# Shaping a nanobody interface against a bacterial enzyme IIA

The target was a putative bacterial N,N'-diacetylchitobiose-specific phosphotransferase enzyme IIA component.

Target sequence: MMSEVETAIFAIITSAGEARASLYEALEKARAGQMVESQQCMSQADMQLRTAHDVQTDLITRDLNGSLPMSLLLVHAQDQLMTTMSEQSLIEQMILLIRDMEVKRGK

Starting nanobody, numbered sequentially along the chain: EVQLVESGGGLVQPGRSLTLSCAASGFTISDYLLGWYRQAPGKQRELVAAIIDDSTSYADSVKGRFTISRDNAKNSIYLQMNSLRPEDTALYYCAAVELGPGDKVYWGQGTQVTVSS

Predicted complex (target, then binder):
Amino acid sequence: MMSEVETAIFAIITSAGEARASLYEALEKARAGQMVESQQCMSQADMQLRTAHDVQTDLITRDLNGSLPMSLLLVHAQDQLMTTMSEQSLIEQMILLIRDMEVKRGK
Amino acid sequence: EVQLVESGGGLVQPGRSLTLSCAASGFTISDYLLGWYRQAPGKQRELVAAIIDDSTSYADSVKGRFTISRDNAKNSIYLQMNSLRPEDTALYYCAAVELGPGDKVYWGQGTQVTVSS
């Protein structure tokens, strides 16, 4: 039995997982003073999250017709996407804080 | 220690078939979500096929032509590709997902498939 929902689930999980790995790498690079490399990792993570969000949006649009079956694995995929997006926001703020602290020390 | 190794790629003529294999080590594939991705030059990586437990799913561009399968005894995943087209030319990766509080995604190095006359 083939399901478009299962393809979407797999795509969301893989994109969110790769984004999460890139986010923590970006923070490591920033802590090491490698701000250009950190920004590249943050951009890569954002691209992966946009990809996952587009898949999620397509699912929501299709569910307006009442055809989307719910499953625990779909909920899990949604949880992975949302938690990674939250981590993106937090890591962005942590990198800004690191930059602010370096500017203050430079004075 | 988790490792995925793809094989079976090559140069083929349009309309022909290939079977890709992905040998897994360091984990048991029965506990993982499994899939095949491909990436053509200058394009984003796209999901080709996925298997979750016994349920399979495919991208629209390959439905009816490609079949994903697994052999738990050999700890291997396969992609049977029939009726190949030049548009199927890409580097093909297998992927495995370990579910958890933070999911972990493992990728192979890829195997090249080139479809041209």

All structures and binding outcomes described here were computed rather than measured.

## The CDR loops against the target helices

The first step combined L33K/G100A. The binder's Leu33, in CDR1, rested against target Phe10 and Leu73, while Gly100 in CDR3 only grazed target His76 and Gln80. The pair was predicted to strongly disfavor binding, so the starting design remained the template, the best design so far and the basis for the next mutation. The variant could not be placed reliably on the target. A charged lysine probably suited that hydrophobic patch poorly, although the alanine may have contributed.

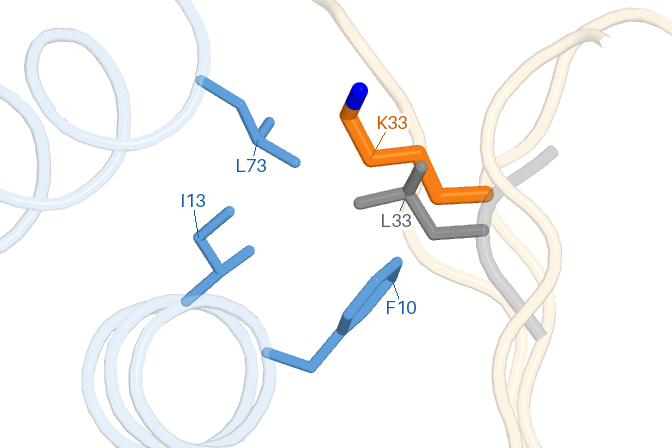
L33K is shown near target Phe10, Ile13 and Leu73, with the old side chain gray, the new one orange and target residues blue. Throughout, dashed lines are the polar contacts of just the one model drawn; a bond that most other predictions lack is treated as absent in the text.

Next came S55G/D103H. Ser55 in CDR2 hydrogen-bonded to target Glu6. Asp103 in CDR3 lay against target Ile13, His76 and Gln80, forming a hydrogen bond to His76 and a backbone hydrogen bond to Gln80. For predicted binding, this combination was highly detrimental. No dependable complex emerged. Both mutations replaced hydrogen-bonding side chains, so either could have been responsible.

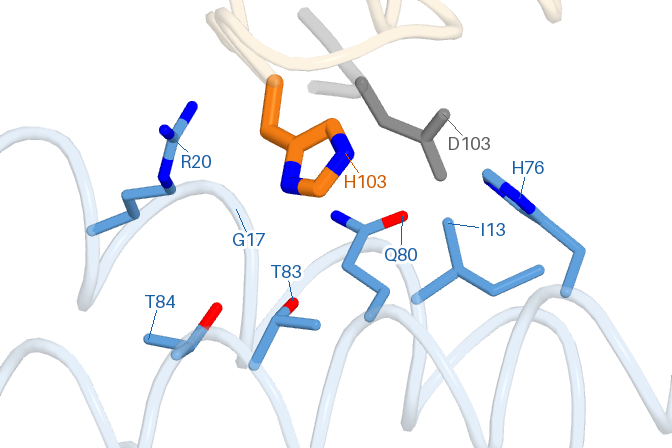
D103H is shown with target Ile13, Arg20, His76 and Gln80.

G100N/V105S changed two CDR3 residues: Gly100, on the fringe of target His76 and Gln80, and Val105, which leaned on target Thr14. The model expected binding to fall sharply. The variant's position was too uncertain to assign contacts. Serine may have offered too little nonpolar surface, or asparagine may have disturbed a loop shape that glycine allowed.

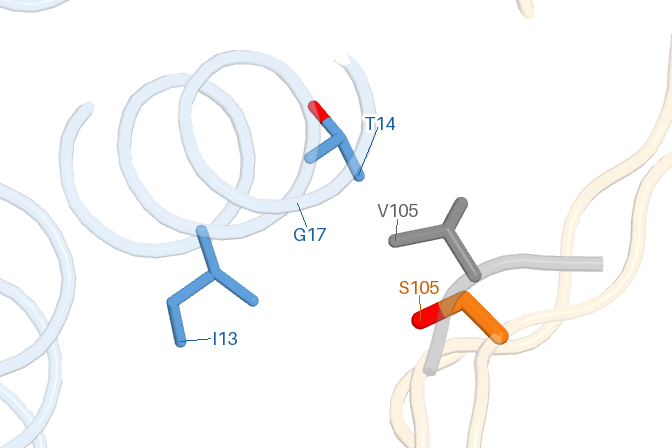
V105S, overlaid on the earlier design's pose, is shown with target Ile13, Thr14 and Gly17.

In the same loop, L99D/G100Q replaced Leu99, which contacted target Leu73, and the neighboring Gly100. These mutations strongly disfavored binding in the prediction, leaving the template unchanged. Again there was no trustworthy arrangement to inspect. Putting a charge beside a leucine was a plausible cost, as was adding a long side chain in place of glycine.

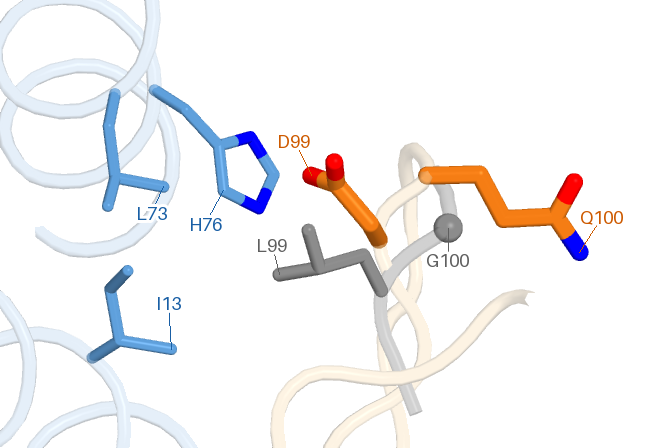
L99D/G100Q is shown with target Ile13, Leu73 and His76.

## Around target Glu6, Thr7 and Arg20

L34S/I52V altered Leu34 in CDR1, which had only marginal contact with target Phe10, and Ile52 in CDR2, which sat against target Glu6 and Leu73. For modelled binding, the pair was beneficial, and it became the template. Ser34 remained peripheral, while Val52 kept the contact with target Glu6 and exchanged Leu73 for Phe10. The shorter branched side chain may have fitted more comfortably beside the aromatic ring, though this step alone could not separate the mutations.

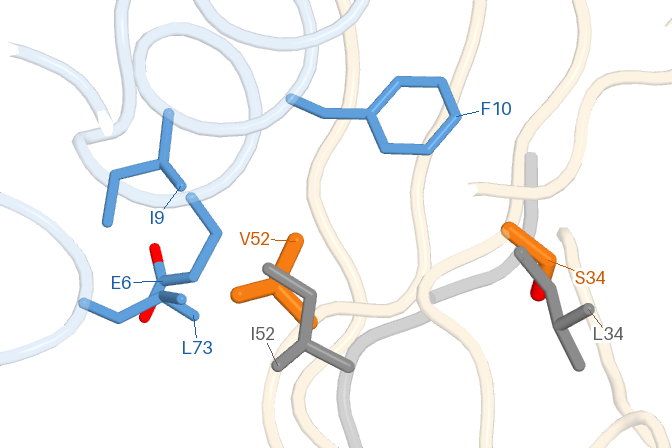
L34S/I52V is shown with target Glu6, Ile9, Phe10 and Leu73.

S57G/G102F followed. Ser57 in CDR2 touched target Thr7 and hydrogen-bonded to its backbone, whereas Gly102 in CDR3 scarcely reached target Arg20 and Gln80. The model expected binding to rise, and both mutations were carried forward. Gly57 made only faint contact with target Ser3, Glu6 and Thr7, but Phe102 now lay against target Arg20. Aromatic rings often pair well with arginine, which may have outweighed the lost hydrogen bond, but neither mutation was tested alone.

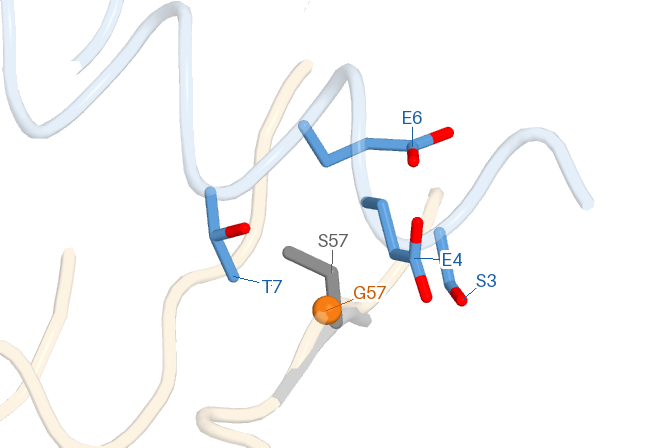
S57G is shown with target Ser3, Glu4, Glu6 and Thr7.

## The His76 site and the target's N-terminal end

D103Y changed only the binder aspartate that touched target Ile13 and hydrogen-bonded to His76 and Gln80. This mutation was predicted to strongly disfavor binding and was discarded. The model found no convincing placement for the variant. As a single mutation, it tied the loss to position 103, where a bulky ring probably could not fit as the compact aspartate had.

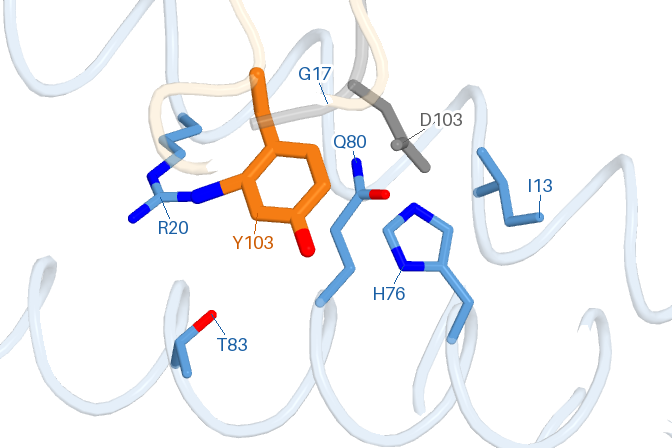
D103Y is shown with target Ile13, Arg20, His76 and Gln80.

S34L restored the original leucine in CDR1, where Ser34 just brushed target Phe10. For predicted binding, the reversal was neutral, and the template kept serine. Leu34 was equally peripheral. Elsewhere, binder Leu47 met target Met2, binder Tyr58 made a backbone hydrogen bond to target Glu4, and binder Asp60 hydrogen-bonded to target Ser3 while escaping the like charge of Glu4. These shifts brought no net advantage, and the result suggested that I52V had supplied the earlier gain from L34S/I52V.

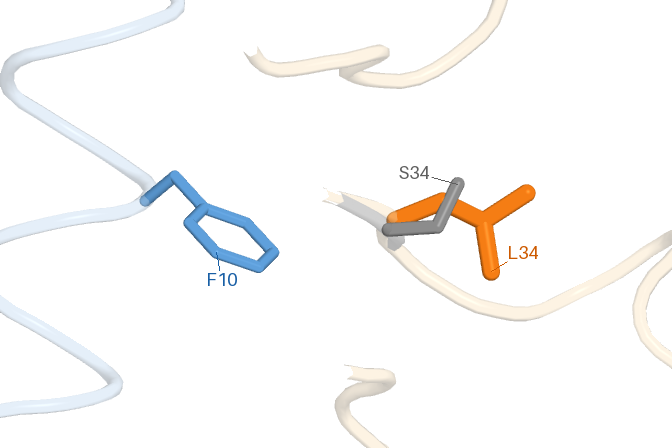
S34L is shown with target Phe10.

Y58W enlarged a CDR2 tyrosine that lightly touched target Ser3 and Thr7. The model expected binding to hold, and the mutation was not adopted. Trp58 made fuller contact with target Ser3, but a small polar residue in a terminal loop probably offered the larger ring little to bury.

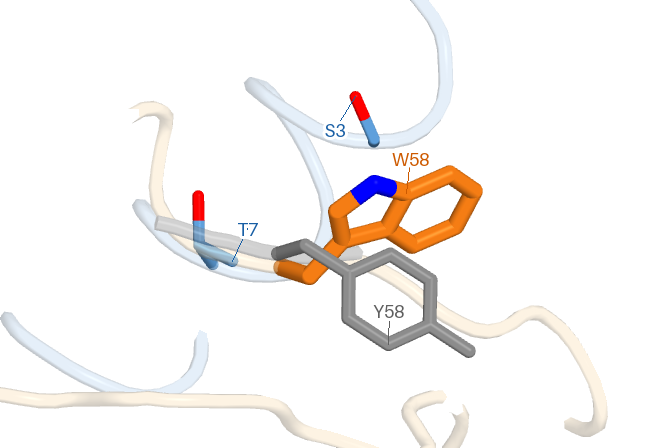
Y58W is shown with target Ser3 and Thr7.

G57Y/D103H replaced binder Gly57, loosely adjacent to target Ser3, Glu6 and Thr7, along with Asp103, the partner of target His76 and Gln80. Together they heavily disfavored computed binding and were dropped. No reliable binding geometry was found. The result was consistent with the other ring substitutions at 103, although Tyr57 might also have crowded the target helix.

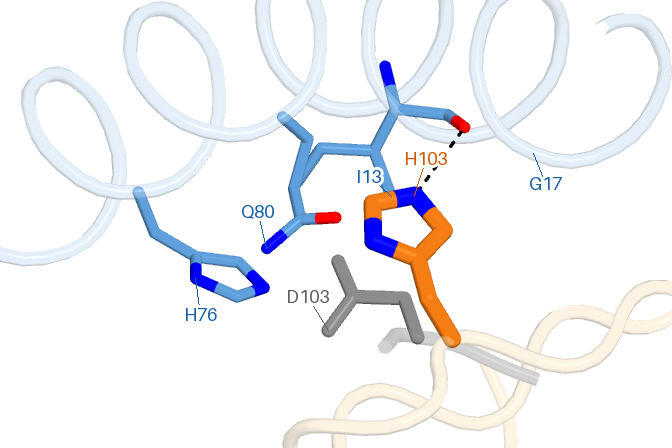
D103H is shown with target Ile13, Gly17, His76 and Gln80.

## The Phe10 patch and the Arg20 edge

A50R put a long, charged side chain in CDR2, where Ala50 sat against target Phe10. For binding, the mutation was predicted to be severely detrimental, so alanine stayed. Arg50 still touched Phe10 and even formed a salt bridge with target Glu6. However, binder Val52 and Ser55 lost their contacts with Glu6, and binder Leu47 lost target Ala11. The arginine apparently disrupted more packing than its salt bridge could repay.

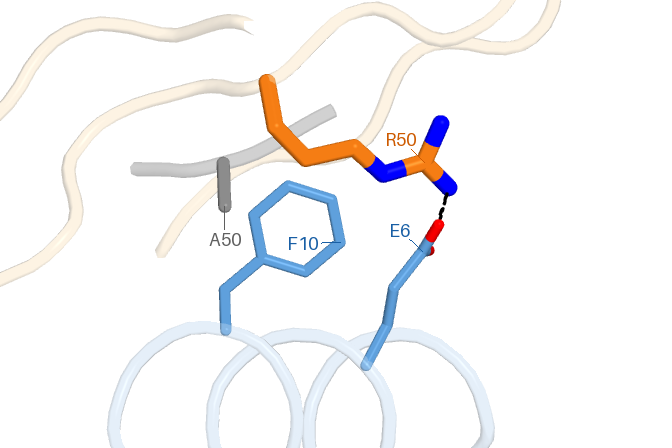
A50R is shown with target Glu6 and Phe10.

V52H/F102Q exchanged binder Val52, nestled against target Glu6, Ile9 and Phe10, and binder Phe102, which rested on target Arg20. The model expected binding to stay about level, and the template was retained. His52 contacted target Leu73 instead, while Gln102 maintained the contact with Arg20. Both positions seemed able to accommodate a polar residue, although opposing effects could have cancelled.

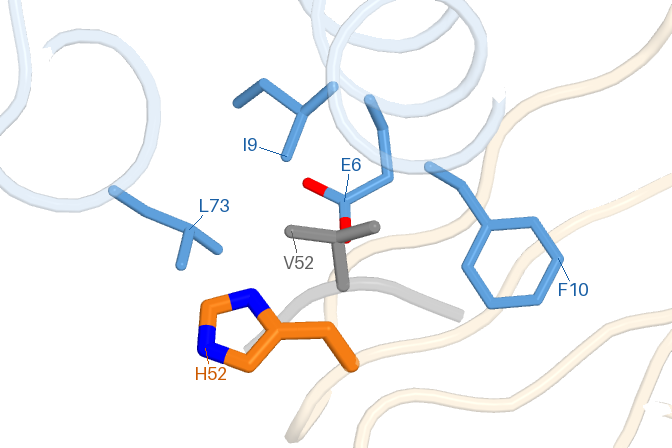
V52H is shown with target Glu6, Ile9, Phe10 and Leu73.

F102E then placed an acid where the binder's phenylalanine met target Arg20. It had a neutral influence on predicted binding and was not kept. Glu102 lay alongside Arg20 without a modelled salt bridge. Contact with the arginine therefore seemed not to require an aromatic ring, and an opposite charge brought no evident bonus.

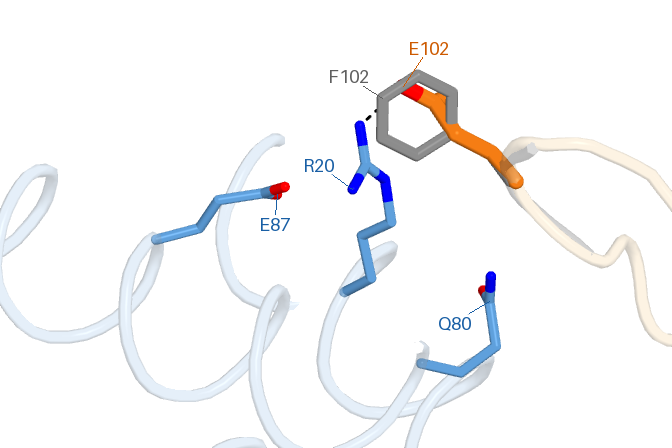
F102E is shown with target Arg20, Gln80 and Glu87.

A50M/G100L enlarged two small binder residues, Ala50 on target Phe10 and Gly100 at the edge of target His76 and Gln80. For computed binding, the pair was highly detrimental and was set aside. The model could not settle on a credible complex. Crowding at position 50 would fit both methionine and arginine, but every variant that replaced Gly100 also fared badly, so the cause remained ambiguous.

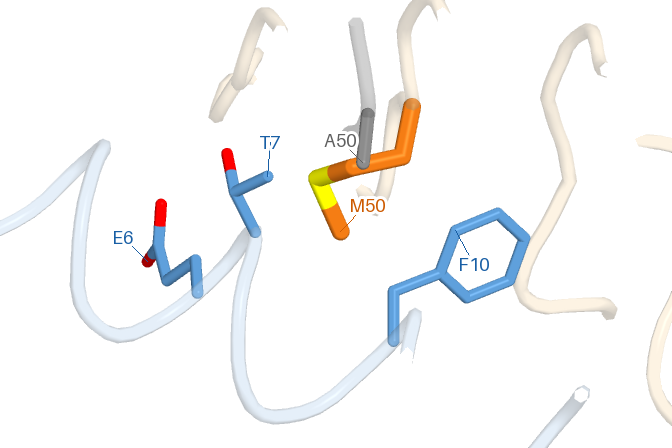
A50M is shown with target Glu6, Thr7 and Phe10.

## The base and tip of CDR3

A95V modestly enlarged Ala95, at the base of CDR3, which also contacted target Phe10. The model expected binding to rise, and this variant became the template. Val95 kept the contact and may have filled the space beside the ring more completely. Farther away, binder Lys63 gained a hydrogen bond to target Ser3, and binder Asp60 no longer sat near the like charge of target Glu4. That relief had also accompanied the neutral S34L, making it an unlikely explanation by itself.

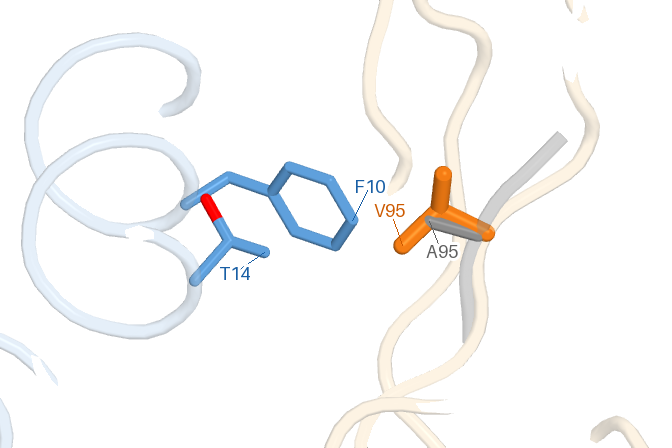
A95V is shown with target Phe10 and Thr14.

P101L/F102Q altered the CDR3 tip, where Pro101 made a backbone hydrogen bond to target Gln80 and Phe102 touched target Arg20. The pair had a neutral influence on modelled binding and was not carried forward. Leu101 and Gln102 preserved both interactions, presumably because the backbone bond did not depend on proline and glutamine was long enough to reach the arginine.

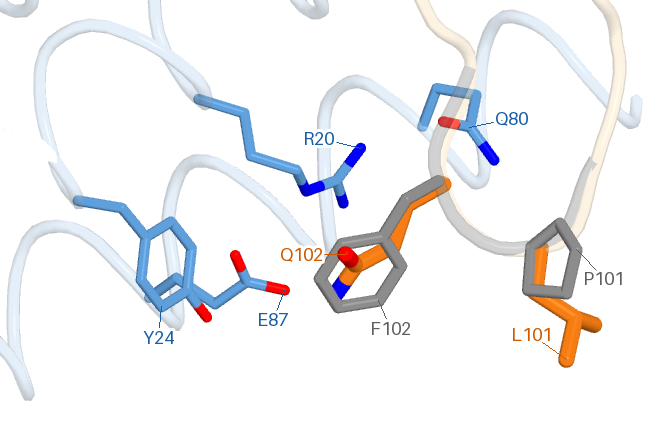
P101L/F102Q is shown with target Arg20, Tyr24, Gln80 and Glu87.

D53W/D103S replaced two binder aspartates: Asp53 in CDR2, against target Leu73, and Asp103, against target Ile13, His76 and Gln80. For predicted binding, the combination was detrimental, and the template stood. Trp53 still touched Leu73, and Ser103 hydrogen-bonded to His76 but lost the aspartate's other contacts. Binder Leu33 and Leu99 gained contact with target Leu73 and binder Gly100 formed a backbone hydrogen bond to target His76, while binder Val52 lost target Phe10. Serine seemed only a partial substitute for aspartate, though tryptophan may have shared the cost.

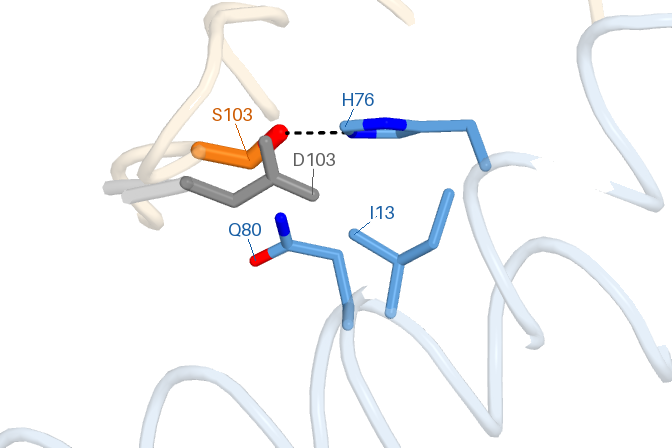
D103S is shown with target Ile13, His76 and Gln80.

## The interface as a whole

The best design carried L34S/I52V/S57G/A95V/G102F. Its predicted binding was far better than that of the starting nanobody, and its interface was modelled with moderate confidence.

Final sequence: EVQLVESGGGLVQPGRSLTLSCAASGFTISDYLSGWYRQAPGKQRELVAAIVDDSTGYADSVKGRFTISRDNAKNSIYLQMNSLRPEDTALYYCVAVELGPFDKVYWGQGTQVTVSS

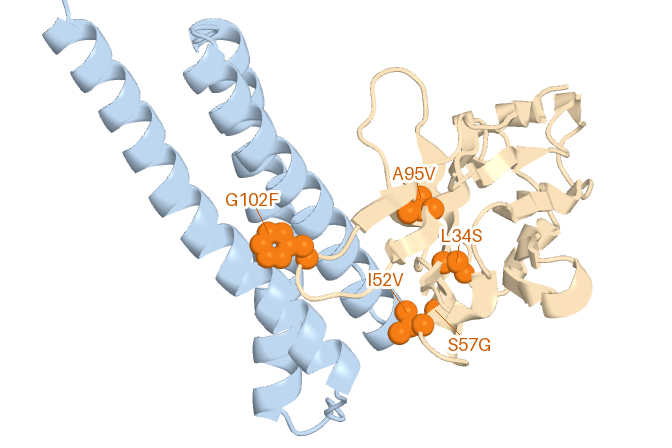
The final complex is shown with the target pale blue, the binder pale orange and the side chains that differ from the start as orange spheres.

The predictions favored compact hydrophobic side chains around target Phe10, notably binder Ala50, Val52 and Val95, supported by Leu33, Tyr37, Leu47 and Val97. Modest growth helped at position 95, whereas both variants with long side chains at 50 fared much worse. The binder framework added polar contacts, never tested by mutation: Tyr37 with target Thr14, Arg45 and Trp107 with target Glu18, and Asp60 and Lys63 around target Ser3 and Glu4.

At target His76 and Gln80, the predictions favored a small, hydrogen-bonding Asp103 and backbone bonds from the CDR3 tip. Keeping Gly100 looked prudent, although it was never mutated alone. Target Arg20 was more permissive, accepting phenylalanine, glutamine or glutamate at binder position 102. The changes to avoid were rings at 103, bulk at 50 and, less certainly, charges in place of Leu33 or Leu99.